Binder variants against an AcrR family transcriptional regulator

The target is an AcrR family transcriptional regulator from the Terrabacteria group.

Target sequence: MTDRPAPAVEAPDESARSTRLPREERRRQLLGCARAVFAAEGYAGASMDQIAERAEVSKPVLYQHFPGKHELFLELLDAEVADLQERLGAAMDARRGRDNRERVRATVAAFFEYMGAPERTHRLVFDSGADQDPEVRSRSEAVHRLLSSEITRTISADTSVGEAEAEVLSRGLVGLLLGAARHWADRLDVQARPPAAEMARTVDALVWRGLATLPTDEDAL

Starting minibinder: SARAERLWNAMSDLEQAGMVYAYQHFKARIAQGADPQSPDFAEARSFLADFSDDDMDRYARQL

Here is the predicted structure of the unmutated complex.
Amino acid sequence: MTDRPAPAVEAPDESARSTRLPREERRRQLLGCARAVFAAEGYAGASMDQIAERAEVSKPVLYQHFPGKHELFLELLDAEVADLQERLGAAMDARRGRDNRERVRATVAAFFEYMGAPERTHRLVFDSGADQDPEVRSRSEAVHRLLSSEITRTISADTSVGEAEAEVLSRGLVGLLLGAARHWADRLDVQARPPAAEMARTVDALVWRGLATLPTDEDAL
Amino acid sequence: SARAERLWNAMSDLEQAGMVYAYQHFKARIAQGADPQSPDFAEARSFLADFSDDDMDRYARQL
């Protein structure tokens, strides 16, 4: 008597008659349909039935690619986080060697461009309704840490405030950025709201003026 | 059961693979400490409702 081993779970493979392009194209289509459903319904409101219906496949075919709703959502969230980190990182790296003002301005501009995308996929990262899930929270917090670390570095370089205070202030300023961007992206009519570049300039100016008020070593005298 | 066998045999090869994948994933998550009654598994429980563990283990061995 021989039984197959059961210790590892791996994604099913398509039949030998299938080409690689149709499978990869199908997976991309399914991810696109799922992204739209999660962005519209949130994590709790989305279902594998809705995704399968939107993609015009049976639910077992959807499960052939993704073993459940949670795993599908995390794959999409990982892709969104990676995309945002790449955009923010590219903006920061393009200003390597420039003053802190230019790096902050570029970062805020890149963030508003991301938040203004018409697919509204930023909602998977910041407004999923699943933020009590540690796996979801850790991924969104990675973005928050990227944003706040740049501001913390700026405060530490340009002021005399201590490290713990700089961290608190930077997290507060990221909260301001996120609050403004979410309202702008999600509450204002696309036709009536300021363009992303204009909004980014205004928010950047607010952040920078706040930073400029912090004490320096000369003020300590 | 006879009902499980009819449902299984009506599936395409891809559908059978997907069914087994969802089952094995569900069992692996439970073995790692996940709550079988979590809302995250409601659709998996419904999807697998007509199949016993013995049925699914047998079908997985066929693939």
């Amino acid at each position: 008597m021989t039984d197959r081993p059961a210790p590892a779970v791996e994604a099913p493979d398509e039949s030998a008659r299938s080409t690689r392009l149709p499978r990869e194209e199908r997976r991309r289509q399914l991810l696109g349909c799922a992204r739209a459903v999660f962005a519209a319904e949130g994590y709790a409101g989305a279902s594998m039935d809705q995704i399968a219906e939107r993609a015009e496949v049976s639910k077992p075919v959807l499960y052939q690619h993704f073993p459940g709703k949670h795993e599908l959502f995390l794959e999409l969230l990982d892709a969104e986080v990676a995309d945002l980190q790449e955009r923010l990182g590219a903006a920061m790296d393009a200003r390597r060697g420039r003053d802190n003002r230019e790096r902050v301005r570029a970062t805020v501009a890149a963030f508003f461009e991301y938040m203004g995308a018409p697919e509204r996929t930023h909602r998977l990262v910041f407004d999923s309704g699943a933020d009590q899930d540690p796996e979801v929270r850790s991924r969104s917090e990675a973005v928050h840490r990227l944003l706040s670390s740049e501001i913390t570095r700026t405060i530490s370089a340009d002021t005399s405030v201590g490290e713990a205070e700089a961290e608190v202030l930077s997290r507060g300023l990221v909260g301001l950025l996120l609050g403004a961007a979410r309202h702008w992206a999600d509450r204002l009519d696309v036709q009536a709201r300021p363009p992303a570049a204009e909004m980014a300039r205004t928010v950047d100016a607010l952040v920078w003026r706040g930073l400029a008020t912090l004490p320096t070593d000369e003020d300590a005298l | 059961s006879a009902r499980a066998e009819r449902l299984w045999n009506a599936m395409s090869d891809l559908e059978q693979a997907g069914m087994v994948y969802a089952y094995q994933h569900f069992k692996a998550r439970i073995a790692q400490g996940a709550d079988p009654q979590s809302p995250d598994f409601a659709e998996a429980r419904s999807f697998l409702a007509d199949f016993s563990d013995d049925d699914m283990d047998r079908y997985a061995r066929q693939l």

Every structure and binding outcome here is a computed prediction, not a measurement.

1. Relative to the running best, which is the starting design, p.Gly18Ile is predicted to bind worse. The swap puts a branched hydrophobic side chain on binder helix 2 where there was none. Neither version docks convincingly, so contacts can't explain the drop. Gly18 stays.

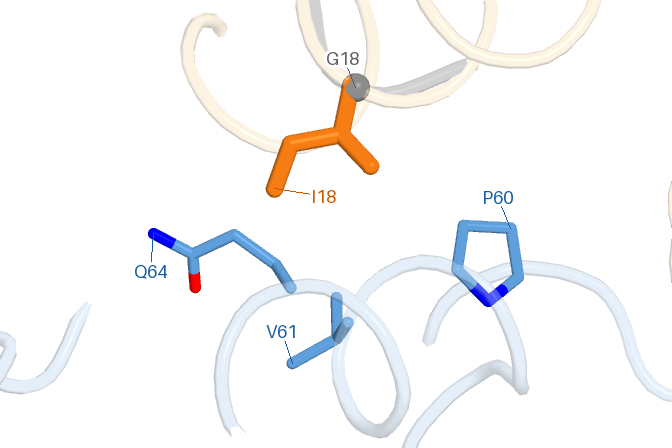
The p.Gly18Ile swap near target Pro60, Val61 and Gln64, with the old binder laid onto the new pose (old side chain gray, new one orange, target residues blue). Dashes in these pictures mark polar contacts in a single prediction; the discussion ignores those that don't recur across predictions.

2. For p.Asp40Val, the predicted call is essentially no effect on binding. Binder helix 3 trades a negative charge for a small hydrophobic group, but the binder's placement is uncertain both before and after, so this says little about what the position prefers. Asp40 is kept.

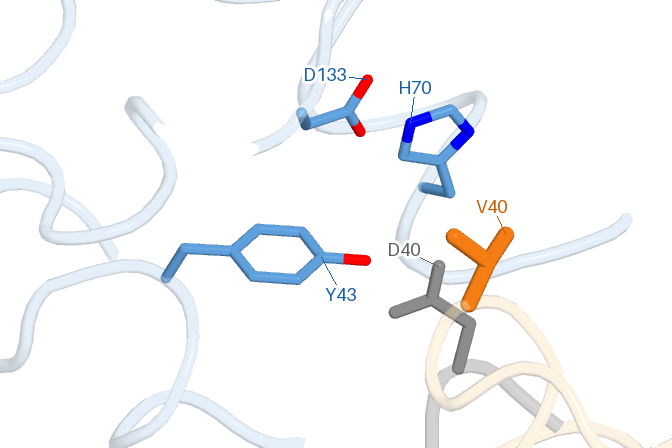
The p.Asp40Val swap, with target Tyr43, His70 and Asp133.

3. With p.Leu14Phe, predicted affinity is diminished versus the running best. An aromatic ring replaces a smaller aliphatic side chain on binder helix 2. There is still no reliable complex from which to read a cause, and Leu14 stays.

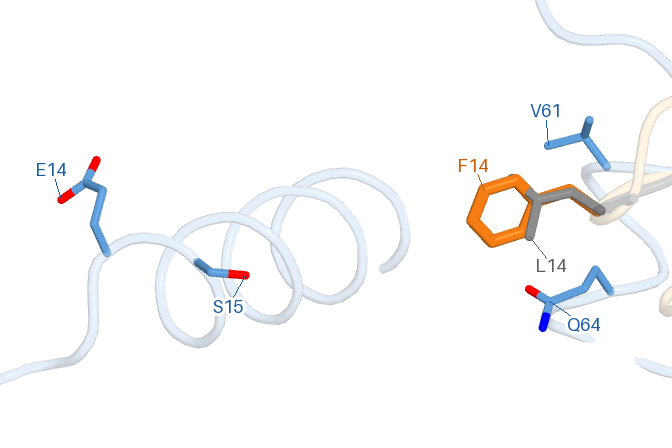
The p.Leu14Phe swap, with target Glu14, Ser15, Val61 and Gln64.

4. Compared with the running best, p.Glu43Asp produces far tighter predicted binding. The binder now has a well-defined position, in which Asp43 on its helix 3 rests against target Ser47 and Met48 and hydrogen bonds to the Met48 backbone. Asp has the same charge as Glu but is one methylene shorter, which plausibly sets the carboxylate at a better distance for that bond. The gain comes despite the like charge of target Asp49 nearby. This becomes the running best.

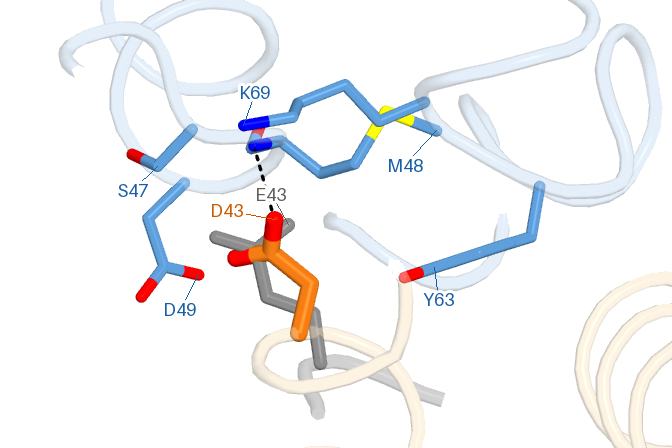
The p.Glu43Asp swap, with target Ser47, Met48 and Asp49.

5. Under p.Phe47Tyr, the interface is expected to become far weaker. Phe47, on binder helix 3, lies against target Lys59, Pro60 and Tyr63, whereas the Tyr variant can't be placed with confidence. The only addition is a hydroxyl, so this patch may lack either room for it or a partner to make up for burying it. The swap is dropped.

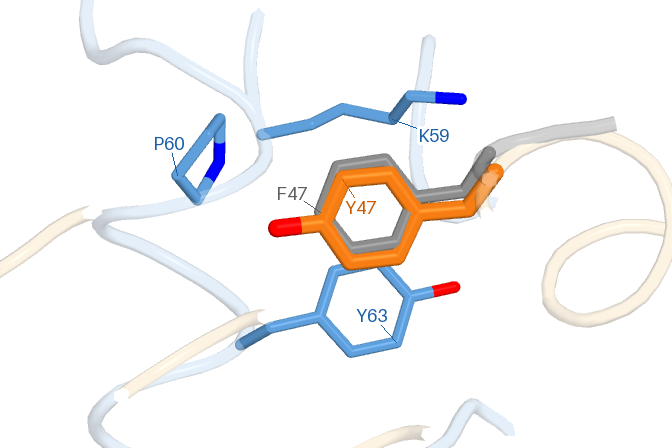
The p.Phe47Tyr swap, with target Lys59, Pro60 and Tyr63.

6. The computed verdict on p.Ala22Val is greatly reduced binding. The methyl of Ala22, on binder helix 2, touches target Tyr63, and with Val the docking becomes unreliable. Two extra methyl groups may be too much for a close fit, and Val is also less comfortable in a helix. Ala22 stays.

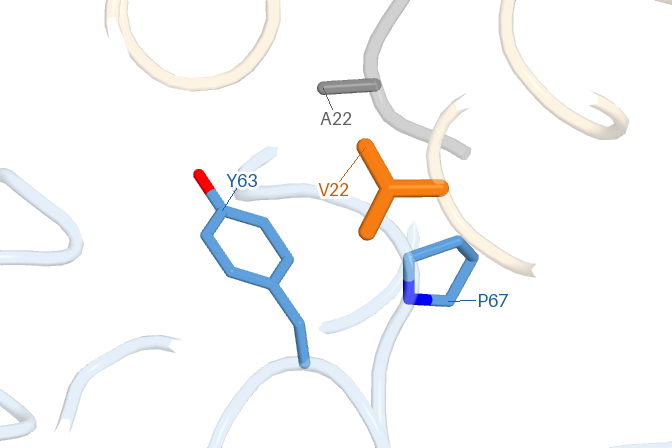
The p.Ala22Val swap, with target Tyr63 and Pro67.

7. Relative to the running best, p.Tyr21Asp is predicted to bind worse. Tyr21 on binder helix 2 leans on target Pro67, and aromatic rings generally pair well with proline. Asp only grazes target Tyr63 and Gln64, so the likely cost is the lost ring surface. Tyr21 is kept.

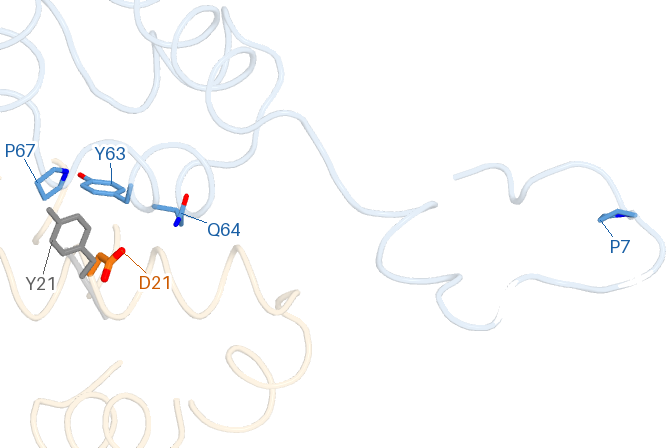
The p.Tyr21Asp swap, with target Tyr63, Gln64 and Pro67.

8. For p.Ala22Arg, the predicted call is a large loss of binding. The compact contact between binder Ala22 and target Tyr63 gives way to a complex with no dependable arrangement. Arg is usually happy in a helix, so its bulk or charge is the likelier problem, and bulk would fit the Val result too. The running best is unchanged.

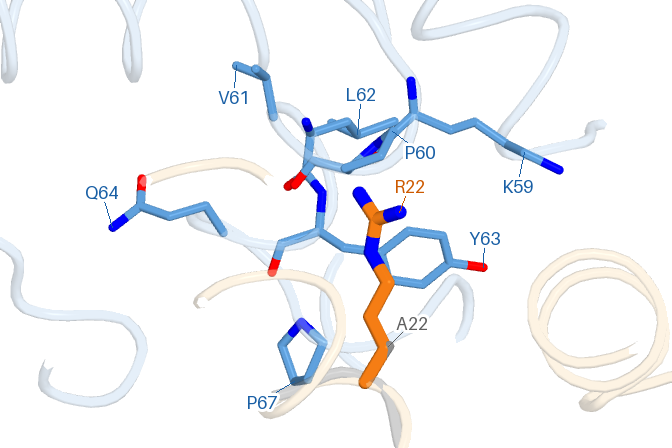
The p.Ala22Arg variant laid onto the earlier design's pose, with target Lys59 through Gln64 and Pro67.

9. With p.Ala17Glu, predicted affinity is improved over the running best. Ala17 on binder helix 2 hardly reaches target Gln64, while the longer Glu hydrogen bonds to it. A carboxylate is a good acceptor for a glutamine amide, which may explain the gain, although the binder also shifts on the target. Glu17 is carried forward alongside Asp43.

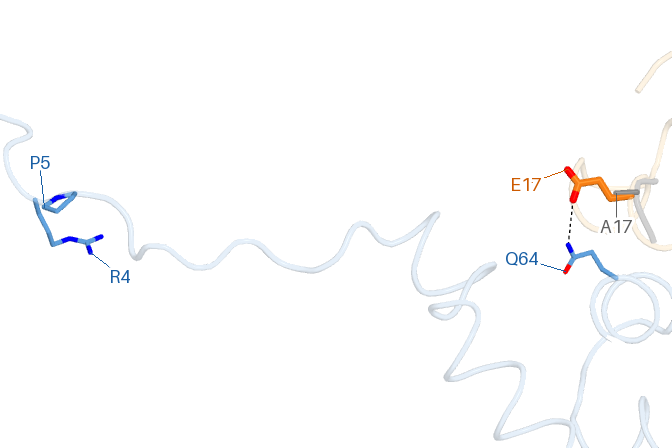
The p.Ala17Glu swap, with target Arg4, Pro5 and Gln64.

10. Compared with the running best, p.Phe47Leu produces tighter modelled binding. Leu covers the same target residues as Phe: Lys59, Pro60 and Tyr63. Elsewhere, the backbone of binder Ala44 gains a hydrogen bond to target Tyr63, and binder Leu14 loses contact with target Val61. The smaller hydrophobe may let helix 3 seat better while still filling the patch. Leu47 joins the running best.

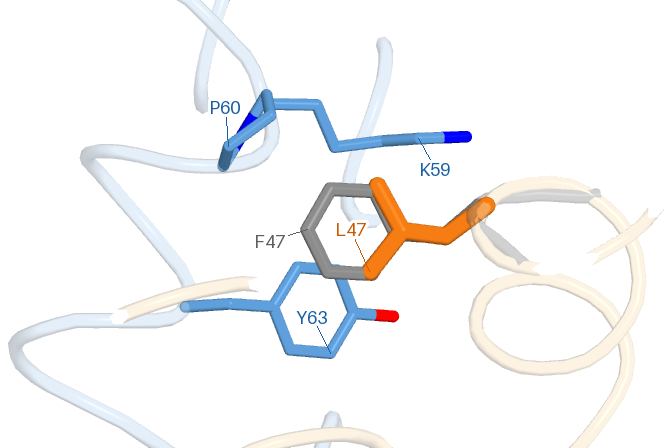
The p.Phe47Leu swap, with target Lys59, Pro60 and Tyr63.

11. Under p.Leu47Gly, the interface is predicted to become much weaker. Packing against target Lys59, Pro60 and Tyr63 shrinks to a glancing touch on Lys59, and the binder moves. Gly presumably leaves the patch uncovered and may loosen the helix as well, so going smaller seems to help only up to a point. Leu47 stays.

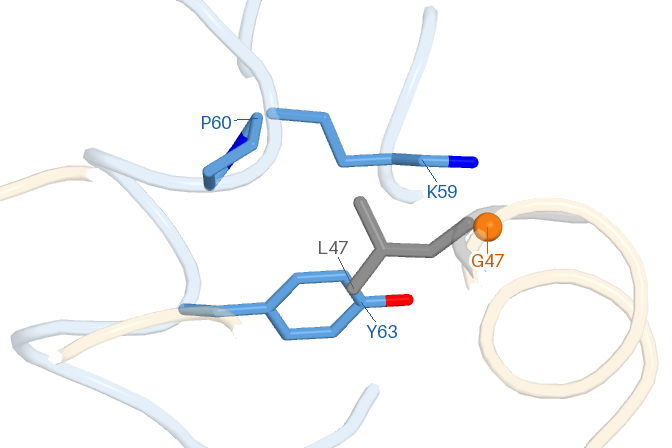
The p.Leu47Gly swap, with target Lys59, Pro60 and Tyr63.

12. The computed verdict on p.Leu14Phe, this time in the current running best, is roughly unchanged binding. Binder Leu14 contacts target Gln64, and Phe extends that to Val61 and His65. The binder repositions, and its Glu15 also meets target Val61. The extra contacts bring no clear benefit, so Leu14 is kept. The same swap does worse in trial 3, a reminder that the surrounding sequence matters.

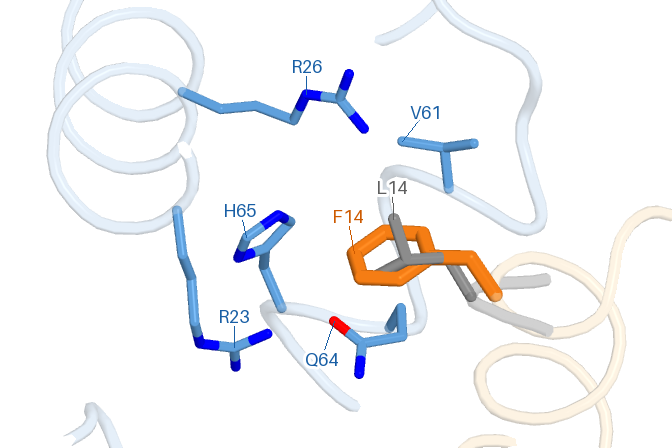
The p.Leu14Phe swap, with target Val61, Gln64 and His65.

13. Relative to the running best, p.Ala22Leu is predicted to bind far worse. Leu still touches target Tyr63, but the binder is displaced. Its Asp43 gains packing and a hydrogen bond with that tyrosine, while its Leu14 leaves target Gln64. Target Glu71 loses both its packing with binder His25 and its salt bridge with binder Arg29. The larger side chain probably levers helix 2 away, consistent with the Val and Arg trials. Ala22 stays.

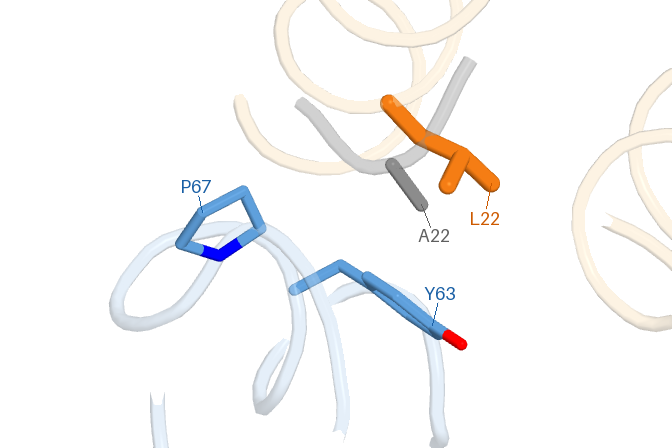
The p.Ala22Leu swap, with target Tyr63 and Pro67.

14. For p.Tyr21Pro, the predicted call is reduced binding. Binder Tyr21 now rests on target Gln64 and Pro67, whereas Pro merely brushes target Tyr63. As the binder shifts, its Glu15 gains packing against target Ser58 and its Leu14 loses target Gln64. As with Asp, the missing ring is a likely cause, and proline may also distort helix 2. The swap is not kept.

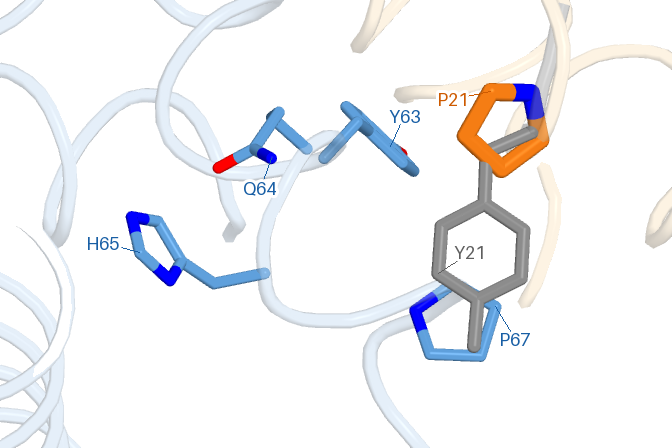
The p.Tyr21Pro swap, with target Tyr63, Gln64, His65 and Pro67.

15. With p.Met19Ile, predicted affinity is about the same as for the running best. Met19 on binder helix 2 sits against target Pro60, which the shorter, branched Ile scarcely reaches. That suggests close packing here contributes little, though only one alternative is tested. Met19 stays.

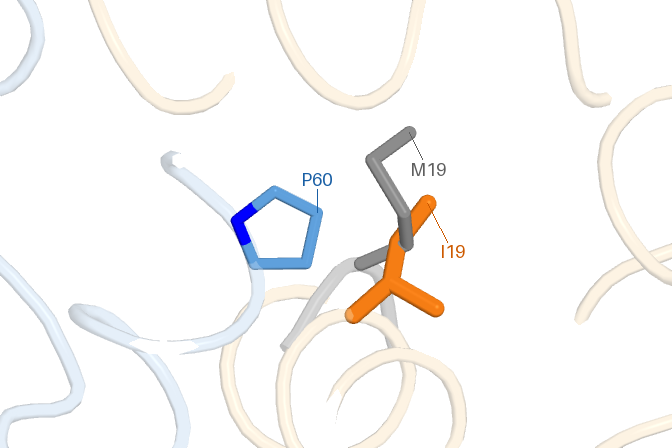
The p.Met19Ile swap, with target Pro60.

The best design overall comes from trial 10 and carries p.Ala17Glu, p.Glu43Asp and p.Phe47Leu. It is predicted to bind far better than the start, with a confidently modelled interface.

Final sequence: SARAERLWNAMSDLEQEGMVYAYQHFKARIAQGADPQSPDFADARSLLADFSDDDMDRYARQL

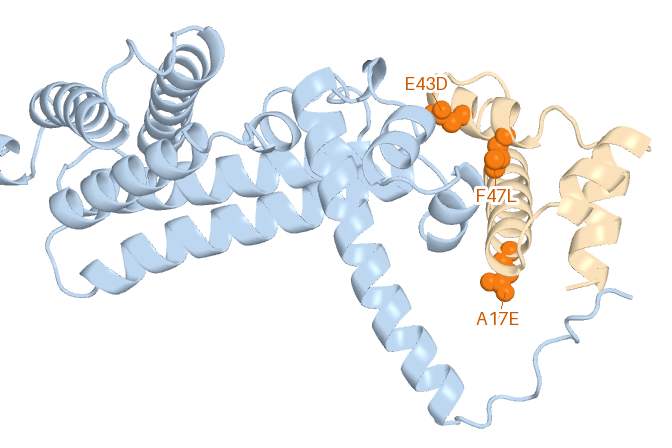
The whole final complex, with the target pale blue, the binder pale orange and side chains that differ from the start as orange spheres.

The predictions favor a binder that lays two helices against the target surface around Pro60, Tyr63 and Gln64. On binder helix 3, they favor a short carboxylate at position 43 to hydrogen bond with the backbone of target Met48, and a medium-sized hydrophobe at 47 to cover target Lys59, Pro60 and Tyr63. Leu beats Phe there, while Tyr and Gly are both costly.

On binder helix 2, they favor Glu at 17 to reach target Gln64, the Tyr ring at 21 against target Pro67, and a side chain as small as Ala at 22 beside target Tyr63. Avoid extra bulk at 22, and Asp or Pro at 21. In the final design, binder positions 14 and 19 each tolerate the other hydrophobe tried, with no predicted gain.

The modelled interface also has hydrogen bonds from binder Glu15, His25 and Asp40 to target Ser58, Glu71 and Tyr43 respectively, plus the salt bridge from binder Arg29 to target Glu71. No trial isolates the value of these bonds, but the most favored design has polar side chains at each of those positions.